A surface crowded with glutamates poses an awkward chemical problem: their carboxylates need polar partners or water, while the nonpolar side chains between them are best covered. The target here, a helicase associated domain-containing protein from Prevotellaceae, offered such a mixture on a largely helical site. The binder was an antibody Fv.

Target sequence: MTQDERWVVKWREVMDFMTVNKRRPSKFVDEERGMRNWWKHQQKLFNAGELKEERVEMFNQLLELGERYKHINQWM

Starting design: VH: EVQLVESGGGVVQPGGSLRLSCAVSGFTFSTYSDHWVRQAPGKGLDWVSLIERSRGKTYYADSVKGRFTISRDSSKNSLYLQMNSLRTEDTALYYCAKRDLKPVGILVRYSWIWGQGTMVTVSS VL: DIQMTQSPSSLSASVGDRVTITCRASQSIVILLNWYQQKPGKAPKLLIYVASRLQSGVPSRFSGSGSGTDFTLTISSLQPEDFATYYCQQSFSDPRTFGPGTKVDIK

Predicted structure:
């Protein structure tokens, strides 16, 4: 599996997690920590302008989905 | 508003050389890729080359590899395509195109900016 | 290199018709596919990026779908200004590659 394919697999994993669970991966849940740590690392690269440009649009989608679920647990 | 203007096209014999330039006017943001795309008369779009801003890495279509060199001069806000060993099949309208980053809140949106093209004709 | 194909190569349709154009990649490109519109004598215009995202300023009658190898551009109600050639383009792997184009003619 190439590095690009491996990146996409993890991106899909995080996107699917949020789609199903309607919340962001938590650093406090063992099964979710890998996804949360991956996200944090990509966020560093994104903020520094160092994320491969092919990945930027996919990461934008992830950020949009994360924003959708940022506030969901407060006002229901 | 951002505009791209290509120049350096012309008529050249097979085996000759040309250097295309793409000048950028207007405001641009950081972190983008620069592309050359060509279109032969009456034909489809044919990707030629790109250069990544962040790593400076260059990529070429197989049909031009070894003959064409993409480069960028940040101080002059310009993109170049050096074309050597030109062939009749290189005859095309050559566009420069830039992917530019635009921050929108927490997101970064890419936009595409295209020039009008410069014509390269390779004939004897 | 990833080869891109498009179907149909051309079509004719009436104003108001639903138009569907397909694009196929020779291997998975996940969702990294763009759609461009090109009118005669003009530079290409980005319509759709990342398979389904509408570029700013593009009318909502345009939509994109697909992932993996099979992608679709749909125009829900064709307008006179949609007479153009449409290209798909993968951005997953270098060299980047375009499809051969689909010419849409208005009857």
């Amino acid at each position: 599996m190439t590095q690009d394919e491996r990146w996409v697999v993890k991106w899909r994993e995080v996107m699917d997690f949020m789609t199903v669970n309607k919340r962001r991966p938590s650093k406090f849940v063992d099964e979710e920590r890998g996804m949360r740590n991956w996200w944090k690392h990509q966020q560093k690269l994104f903020n520094a302008g160092e994320l491969k440009e092919e990945r930027v649009e996919m990461f934008n989608q992830l950020l949009e989905l994360g924003e959708r679920y940022k506030h969901i647990n407060q006002w229901m | 508003e951002v505009q791209l203007v290509e120049s350096g096209g012309g008529v050249v014999q097979p085996g000759g050389s040309l250097r295309l330039s793409c000048a950028v006017s207007g405001f641009t943001f950081s972190t983008y890729s620069d592309h050359w795309v060509r279109q032969a008369p009456g034909k489809g779009l044919d990707w030629v080359s790109l250069i990544e801003r962040s790593r400076g890495k260059t990529y070429y279509a197989d049909s031009v590899k070894g003959r064409f060199t993409i480069s960028r001069d940040s101080s002059k806000n310009s993109l170049y395509l050096q074309m050597n060993s030109l062939r009749t099949e290189d005859t095309a309208l050559y566009y420069c195109a830039k992917r530019d980053l635009k921050p929108v809140g927490i997101l970064v949106r890419y936009s595409w900016i295209w020039g009008q093209g410069t014509m390269v004709t390779v004939s004897s | 290199d990833i080869q891109m194909t498009q179907s149909p190569s051309s079509l004719s349709a009436s104003v108001g018709d639903r138009v569907t154009i397909t694009c196929r990649a020779s291997q998975s490109i996940v969702i990294l596919l763009n759609w461009y519109q090109q009118k005669p004598g003009k530079a290409p215009k980005l319509l759709i990026y990342v398979a389904s995202r509408l570029q700013s300023g593009v009318p909502s009658r345009f939509s994109g779908s697909g992932s993996g190898t099979d992608f679709t551009l749909t125009i829900s109600s064709l307008q006179p200004e949609d007479f153009a050639t449409y290209y798909c383009q993968q951005s997953f792997s270098d060299p980047r590659t375009f499809g051969p184009g689909t010419k849409v003619d208005i009857k």

Binder residues carry the prefix HC (heavy chain) or LC (light chain), and unprefixed residues belong to the target. Numbering is sequential along each chain. All structures and binding changes were computed, and none was measured in the lab.

## Round 1: HC S54V

HC S54, in CDR-H2, only grazed G49 in a target loop. All told, the HC S54V variant was predicted to bind about as well as the starting design, which was retained. Valine lay against G49 and E50, but the added contact brought no evident benefit.

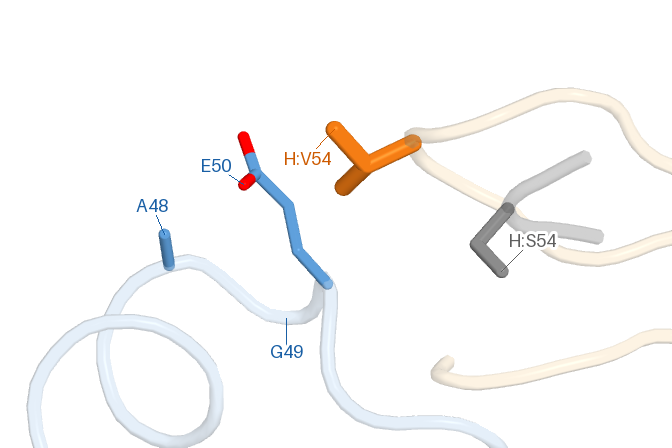
HC S54V near A48, G49 and E50, with the old side chain gray, the new one orange and target residues blue. These views use one predicted model apiece and draw its polar contacts as dashes; some don't hold up in repeat predictions, and the text doesn't count them.

## Round 2: HC P103R + LC R53K

HC P103, in CDR-H3, had no steady contact, while LC R53, in CDR-L2, formed a salt bridge with E64. The change seemed to help predicted binding, and both mutations were carried forward. HC R103 hydrogen-bonded to N47, and LC K53 preserved the bridge. The new bond may explain the gain, though neither mutation was tested alone.

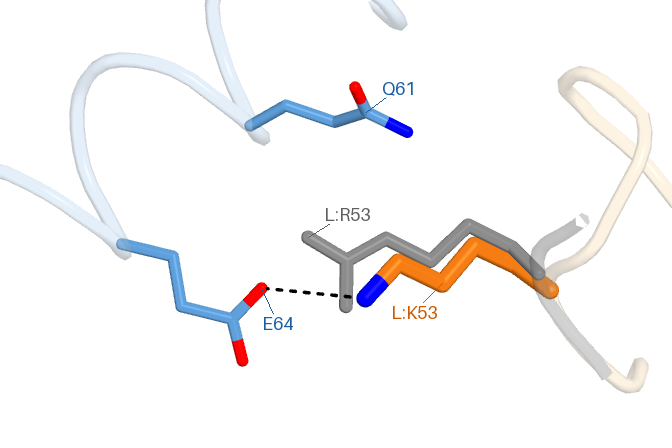
LC R53K with Q61 and E64.

## Round 3: HC R109L + HC Y110G

In CDR-H3, HC R109 made no lasting contact, and HC Y110 rested against E57 and hydrogen-bonded to it. The pair had a roughly neutral influence on modelled binding and was not kept. Leucine brushed N60, and glycine lost contact. New packing by HC L107 and HC V108 may have compensated for the missing ring.

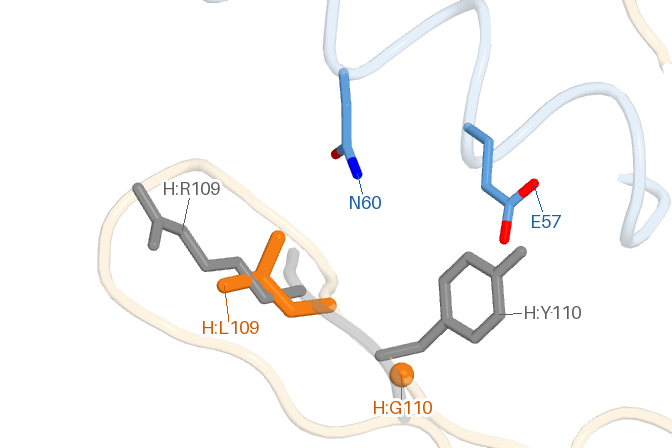
HC R109L + HC Y110G with E57 and N60.

## Round 4: HC S54V

In the best design so far, HC S54 had no steady partner. HC S54V brought no real change in predicted binding and was set aside. Valine met A48 and G49, and HC E52 bonded to the E53 backbone, but the LC K53 bridge to E64 disappeared. Gains and losses perhaps cancelled.

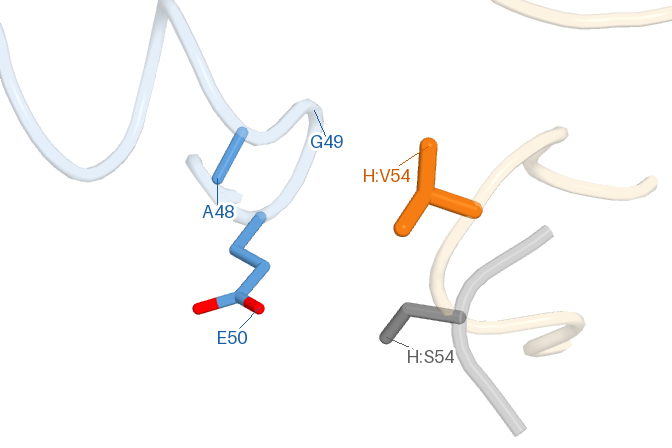
HC S54V beside A48, G49 and E50.

## Round 5: LC V50R

LC V50, in CDR-L2, sat against E57. Carrying LC V50R, the binder was severely impaired in predicted binding relative to the best design so far, and the mutation was rejected. The complex could not be modelled with confidence. Arginine complements glutamate in charge, but probably lacked room here.

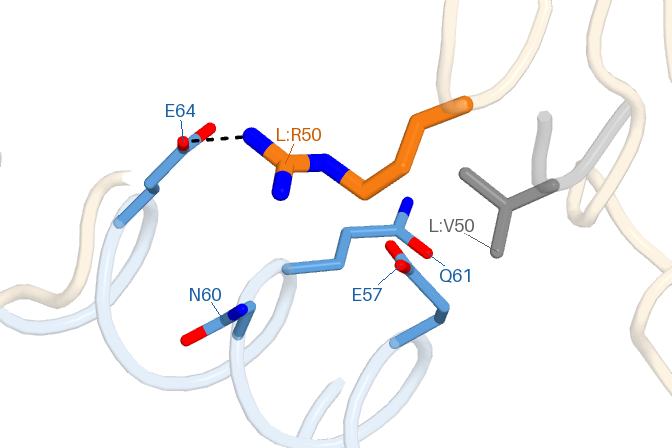
LC V50R with E57, N60, Q61 and E64.

## Round 6: HC S30E + HC Y32L

In CDR-H1, HC S30 had no stable contact, whereas HC Y32 touched G49, E53 and V56 and hydrogen-bonded to the L51 backbone. With both mutations introduced, predicted affinity rose sharply, giving a new best design so far. HC E30 skimmed G49, and HC L32 kept only the E53 contact. Elsewhere, HC R103 switched its hydrogen bond to the F46 backbone, HC V108 settled against N60, and LC K53 reached Q61. Local contacts did not explain the gain, so the pair may have let the whole Fv sit better.

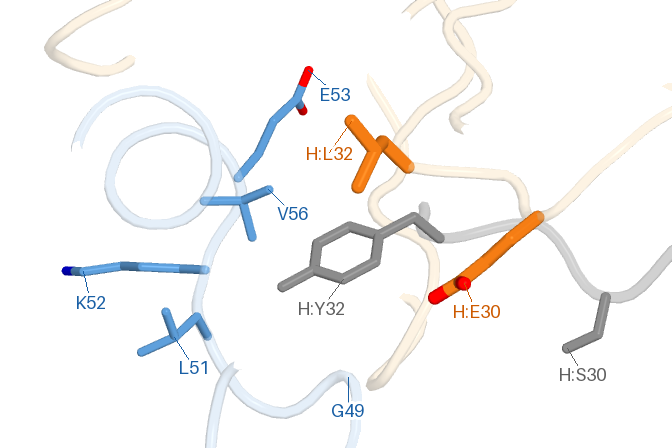
HC S30E + HC Y32L with G49, L51, K52, E53 and V56.

## Round 7: HC L107M + LC F92S

HC L107, in CDR-H3, covered L63 and E64, while LC F92, in CDR-L3, covered V8. All told, the variant was predicted to bind more weakly and was dropped. Methionine kept both contacts, but serine left V8 and only brushed E54. Uncovering a nonpolar patch was a plausible cost, although the two effects were not separated.

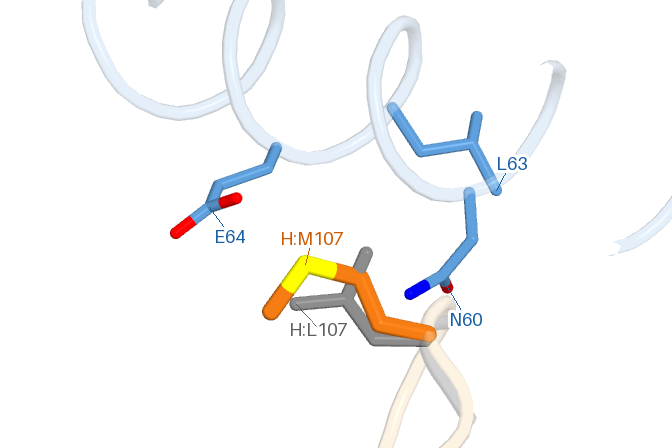
HC L107M with N60, L63 and E64.

## Round 8: LC L32F

LC L32, in CDR-L1, nestled among E54, E57 and M58. The LC L32F change seemed to hurt badly in the prediction and was discarded. No reliable binding arrangement emerged. A rigid aromatic ring probably could not fit the space that leucine filled.

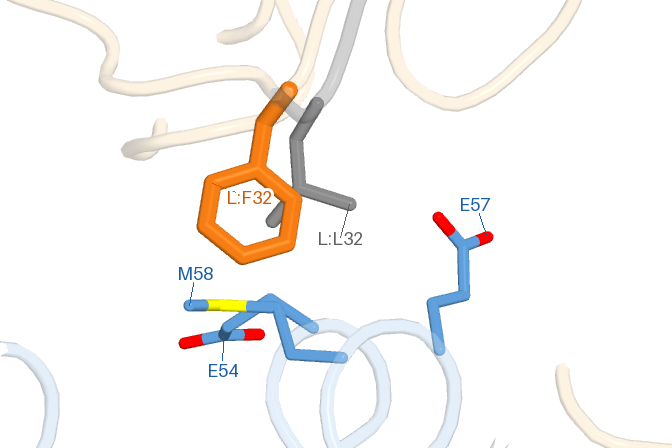
LC L32F laid onto the earlier design's pose, with E54, E57 and M58.

## Round 9: HC S33G + HC L107T + LC V30I

HC S33, in CDR-H1, hydrogen-bonded to E53, and HC L107 lay across L63 and E64. LC V30, in CDR-L1, touched V8, W11 and M58. Together the mutations strongly disfavored predicted binding, and none was kept. Glycine lost the bond, though HC H35 supplied another to E53. Threonine retained only E64, and isoleucine only V8. Thinner nonpolar packing from both chains likely contributed.

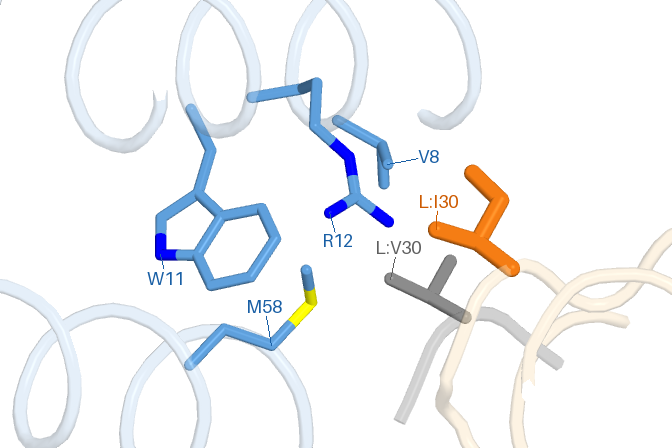
LC V30I with V8, W11, R12 and M58.

## Round 10: HC L101R + LC L32I

HC L101, in CDR-H3, lightly touched V56, and LC L32 contacted E54, E57 and M58. The prediction for HC L101R + LC L32I was a much worse binder, which was abandoned. Its placement on the target was uncertain. Either a charge beside V56 or isoleucine's branching close to the backbone could have spoiled the fit.

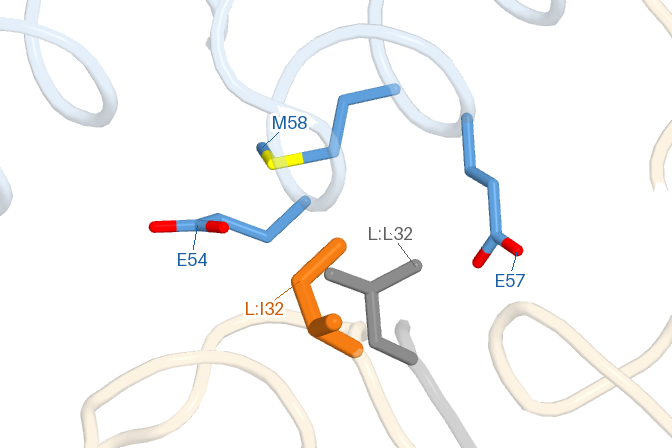
LC L32I with E54, E57 and M58.

## Round 11: HC E52R

HC E52, in CDR-H2, had no steady contact, though it had started out near the like-charged E54. Carrying HC E52R, the binder was impaired in modelled binding, so the best design so far stood. Arginine formed a salt bridge with E54, but LC F92 lost V8. The bridge may not have repaid that loss of packing.

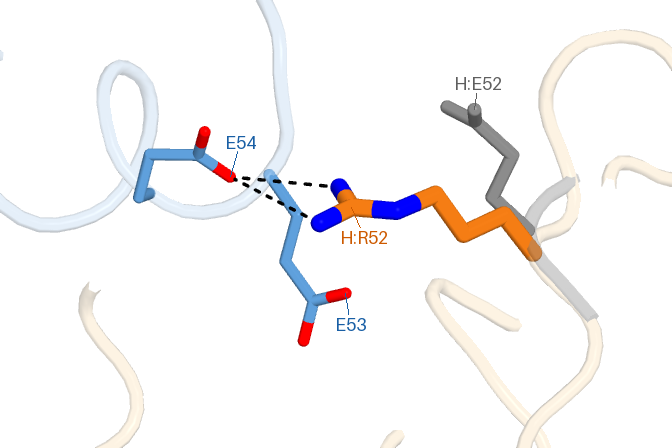
HC E52R with E53 and E54.

## Round 12: HC S54N + LC L32S + LC V50S

HC S54 grazed G49, LC L32 sat among E54, E57 and M58, and LC V50 now leaned on Q61. With these mutations introduced, predicted affinity fell, and they were dropped. Asparagine bonded to the G49 backbone, but the serines hardly reached the target, and neighboring LC residues lost contacts with V8, W11 and Q61. The small polar side chains probably left the light-chain face underfilled.

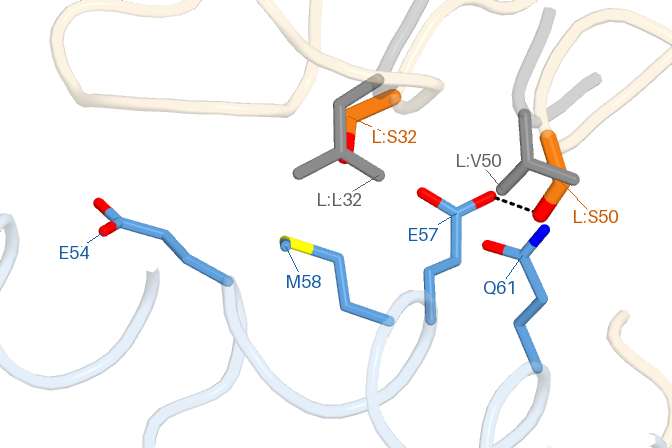
LC L32S + LC V50S with E54, E57, M58 and Q61.

## Round 13: HC S54V

HC S54 still made only glancing contact with G49. All told, the HC S54V variant was predicted to bind more strongly and became the best design so far. Valine rested against E50. Since this mutation had been neutral twice before, its benefit may have depended on the CDR-H1 changes from round 6.

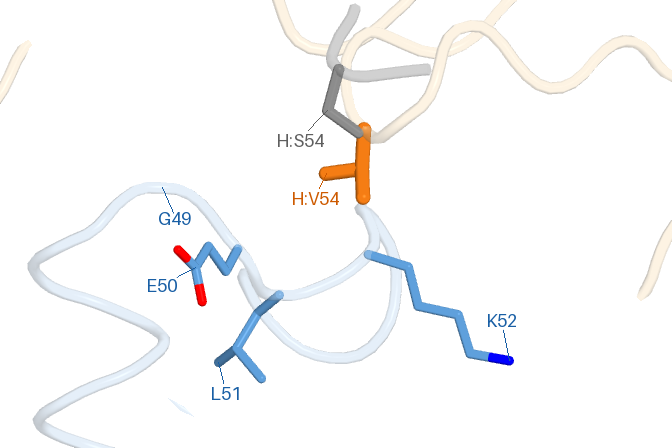
HC S54V with G49, E50, L51 and K52.

## Round 14: HC E52R + HC Y110I + HC W112E

HC E52 brushed K52 and E53, HC Y110 lay against V56 and E57, and HC W112, in CDR-H3, had no steady partner. The combination seemed to help predicted binding, and all three were carried forward. Arginine bridged to E54, isoleucine kept the E57 contact, and HC E112 stayed off the target. The same bridge had accompanied a loss in round 11, so the gain probably relied on the companion mutations or on HC V54.

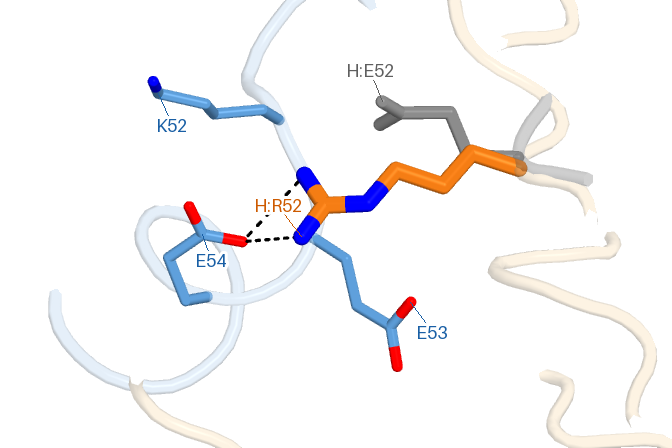
HC E52R with K52, E53 and E54.

## Round 15: HC L107T + LC K53Y

HC L107 covered L63 and E64, and LC K53 formed a salt bridge with E64. The pair disfavored binding in the model and was not adopted. Threonine kept both contacts, while tyrosine traded the bridge for packing against W11 and Q61. LC V30 also lost W11 and M58. Leaving E64 without its positive partner was one likely cost.

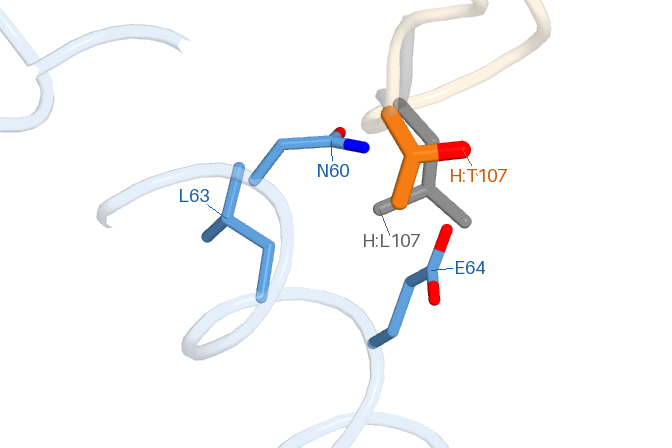
HC L107T with N60, L63 and E64.

## Round 16: HC V108F + HC I110P

In CDR-H3, HC V108 touched F46 and N60 and bonded to N60 through its backbone, while HC I110 touched E57. The prediction for HC V108F + HC I110P was a worse binder, and it was discarded. Phenylalanine kept F46 and the backbone bond but lost the N60 packing, and proline made no steady contact. HC R99 lost its bridge to E53, and HC R53 left G49, suggesting that added bulk or rigidity had shifted the loops.

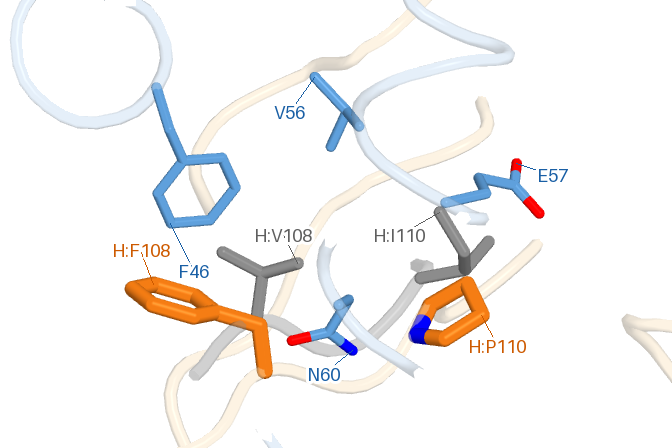
HC V108F + HC I110P with F46, V56, E57 and N60.

## Round 17: HC R99K + HC L107N

HC R99, in CDR-H3, bridged to both E53 and E57, and HC L107 covered L63 and E64. Carrying both mutations, the binder was impaired in predicted binding, so neither was retained. Lysine preserved both bridges, whereas asparagine only skimmed N60, L63 and E64. Lost nonpolar cover seemed the likelier cause, though it was not isolated.

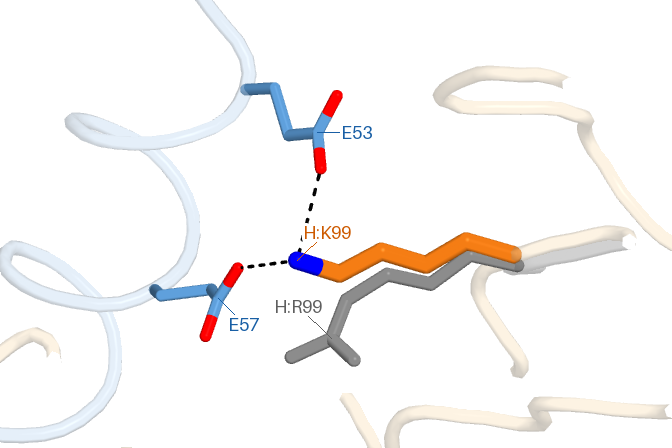
HC R99K with E53 and E57.

## The resulting design

The overall best came from round 14. It carried HC S30E + HC Y32L + HC E52R + HC S54V + HC P103R + HC Y110I + HC W112E + LC R53K, and was predicted to bind far better than the start, with a confidently modelled interface.

Final design: VH: EVQLVESGGGVVQPGGSLRLSCAVSGFTFETLSDHWVRQAPGKGLDWVSLIRRVRGKTYYADSVKGRFTISRDSSKNSLYLQMNSLRTEDTALYYCAKRDLKRVGILVRISEIWGQGTMVTVSS VL: DIQMTQSPSSLSASVGDRVTITCRASQSIVILLNWYQQKPGKAPKLLIYVASKLQSGVPSRFSGSGSGTDFTLTISSLQPEDFATYYCQQSFSDPRTFGPGTKVDIK

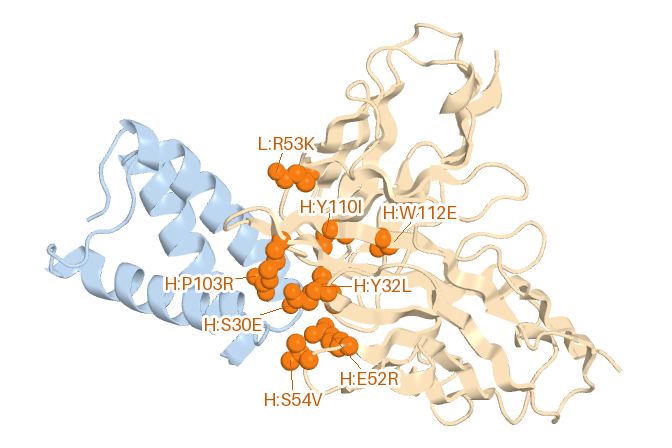
The final complex, with the target pale blue, the binder pale orange and side chains that differ from the start as orange spheres.

## What this target wants

The predictions favored positive partners for the glutamates where space allowed: HC R99 for E53 and E57, LC R96 for E53, LC K53 for E64 and, in the right background, HC R52 for E54. Hydrogen bonds completed the polar contacts, from HC S33 to E53 and from HC R53 and HC R103 to the backbones of G49 and F46.

Between the charges, they favored closely fitted nonpolar side chains. LC V30, LC I31 and LC F92 covered the patch formed by V8, W11 and M58, while LC L32 and LC V50 flanked E57. HC L32 and HC L101 covered V56, and HC I106, HC L107 and HC V108 spanned E67, L63, E64, N60 and F46.

The clearest things to avoid were phenylalanine at LC 32 and arginine at LC 50, each very costly by itself in the predictions. Variants that replaced HC L107 or put serine on the light-chain packing face also fared worse, though always alongside other mutations. A new salt bridge was no guarantee of better predicted binding when nonpolar packing was lost elsewhere.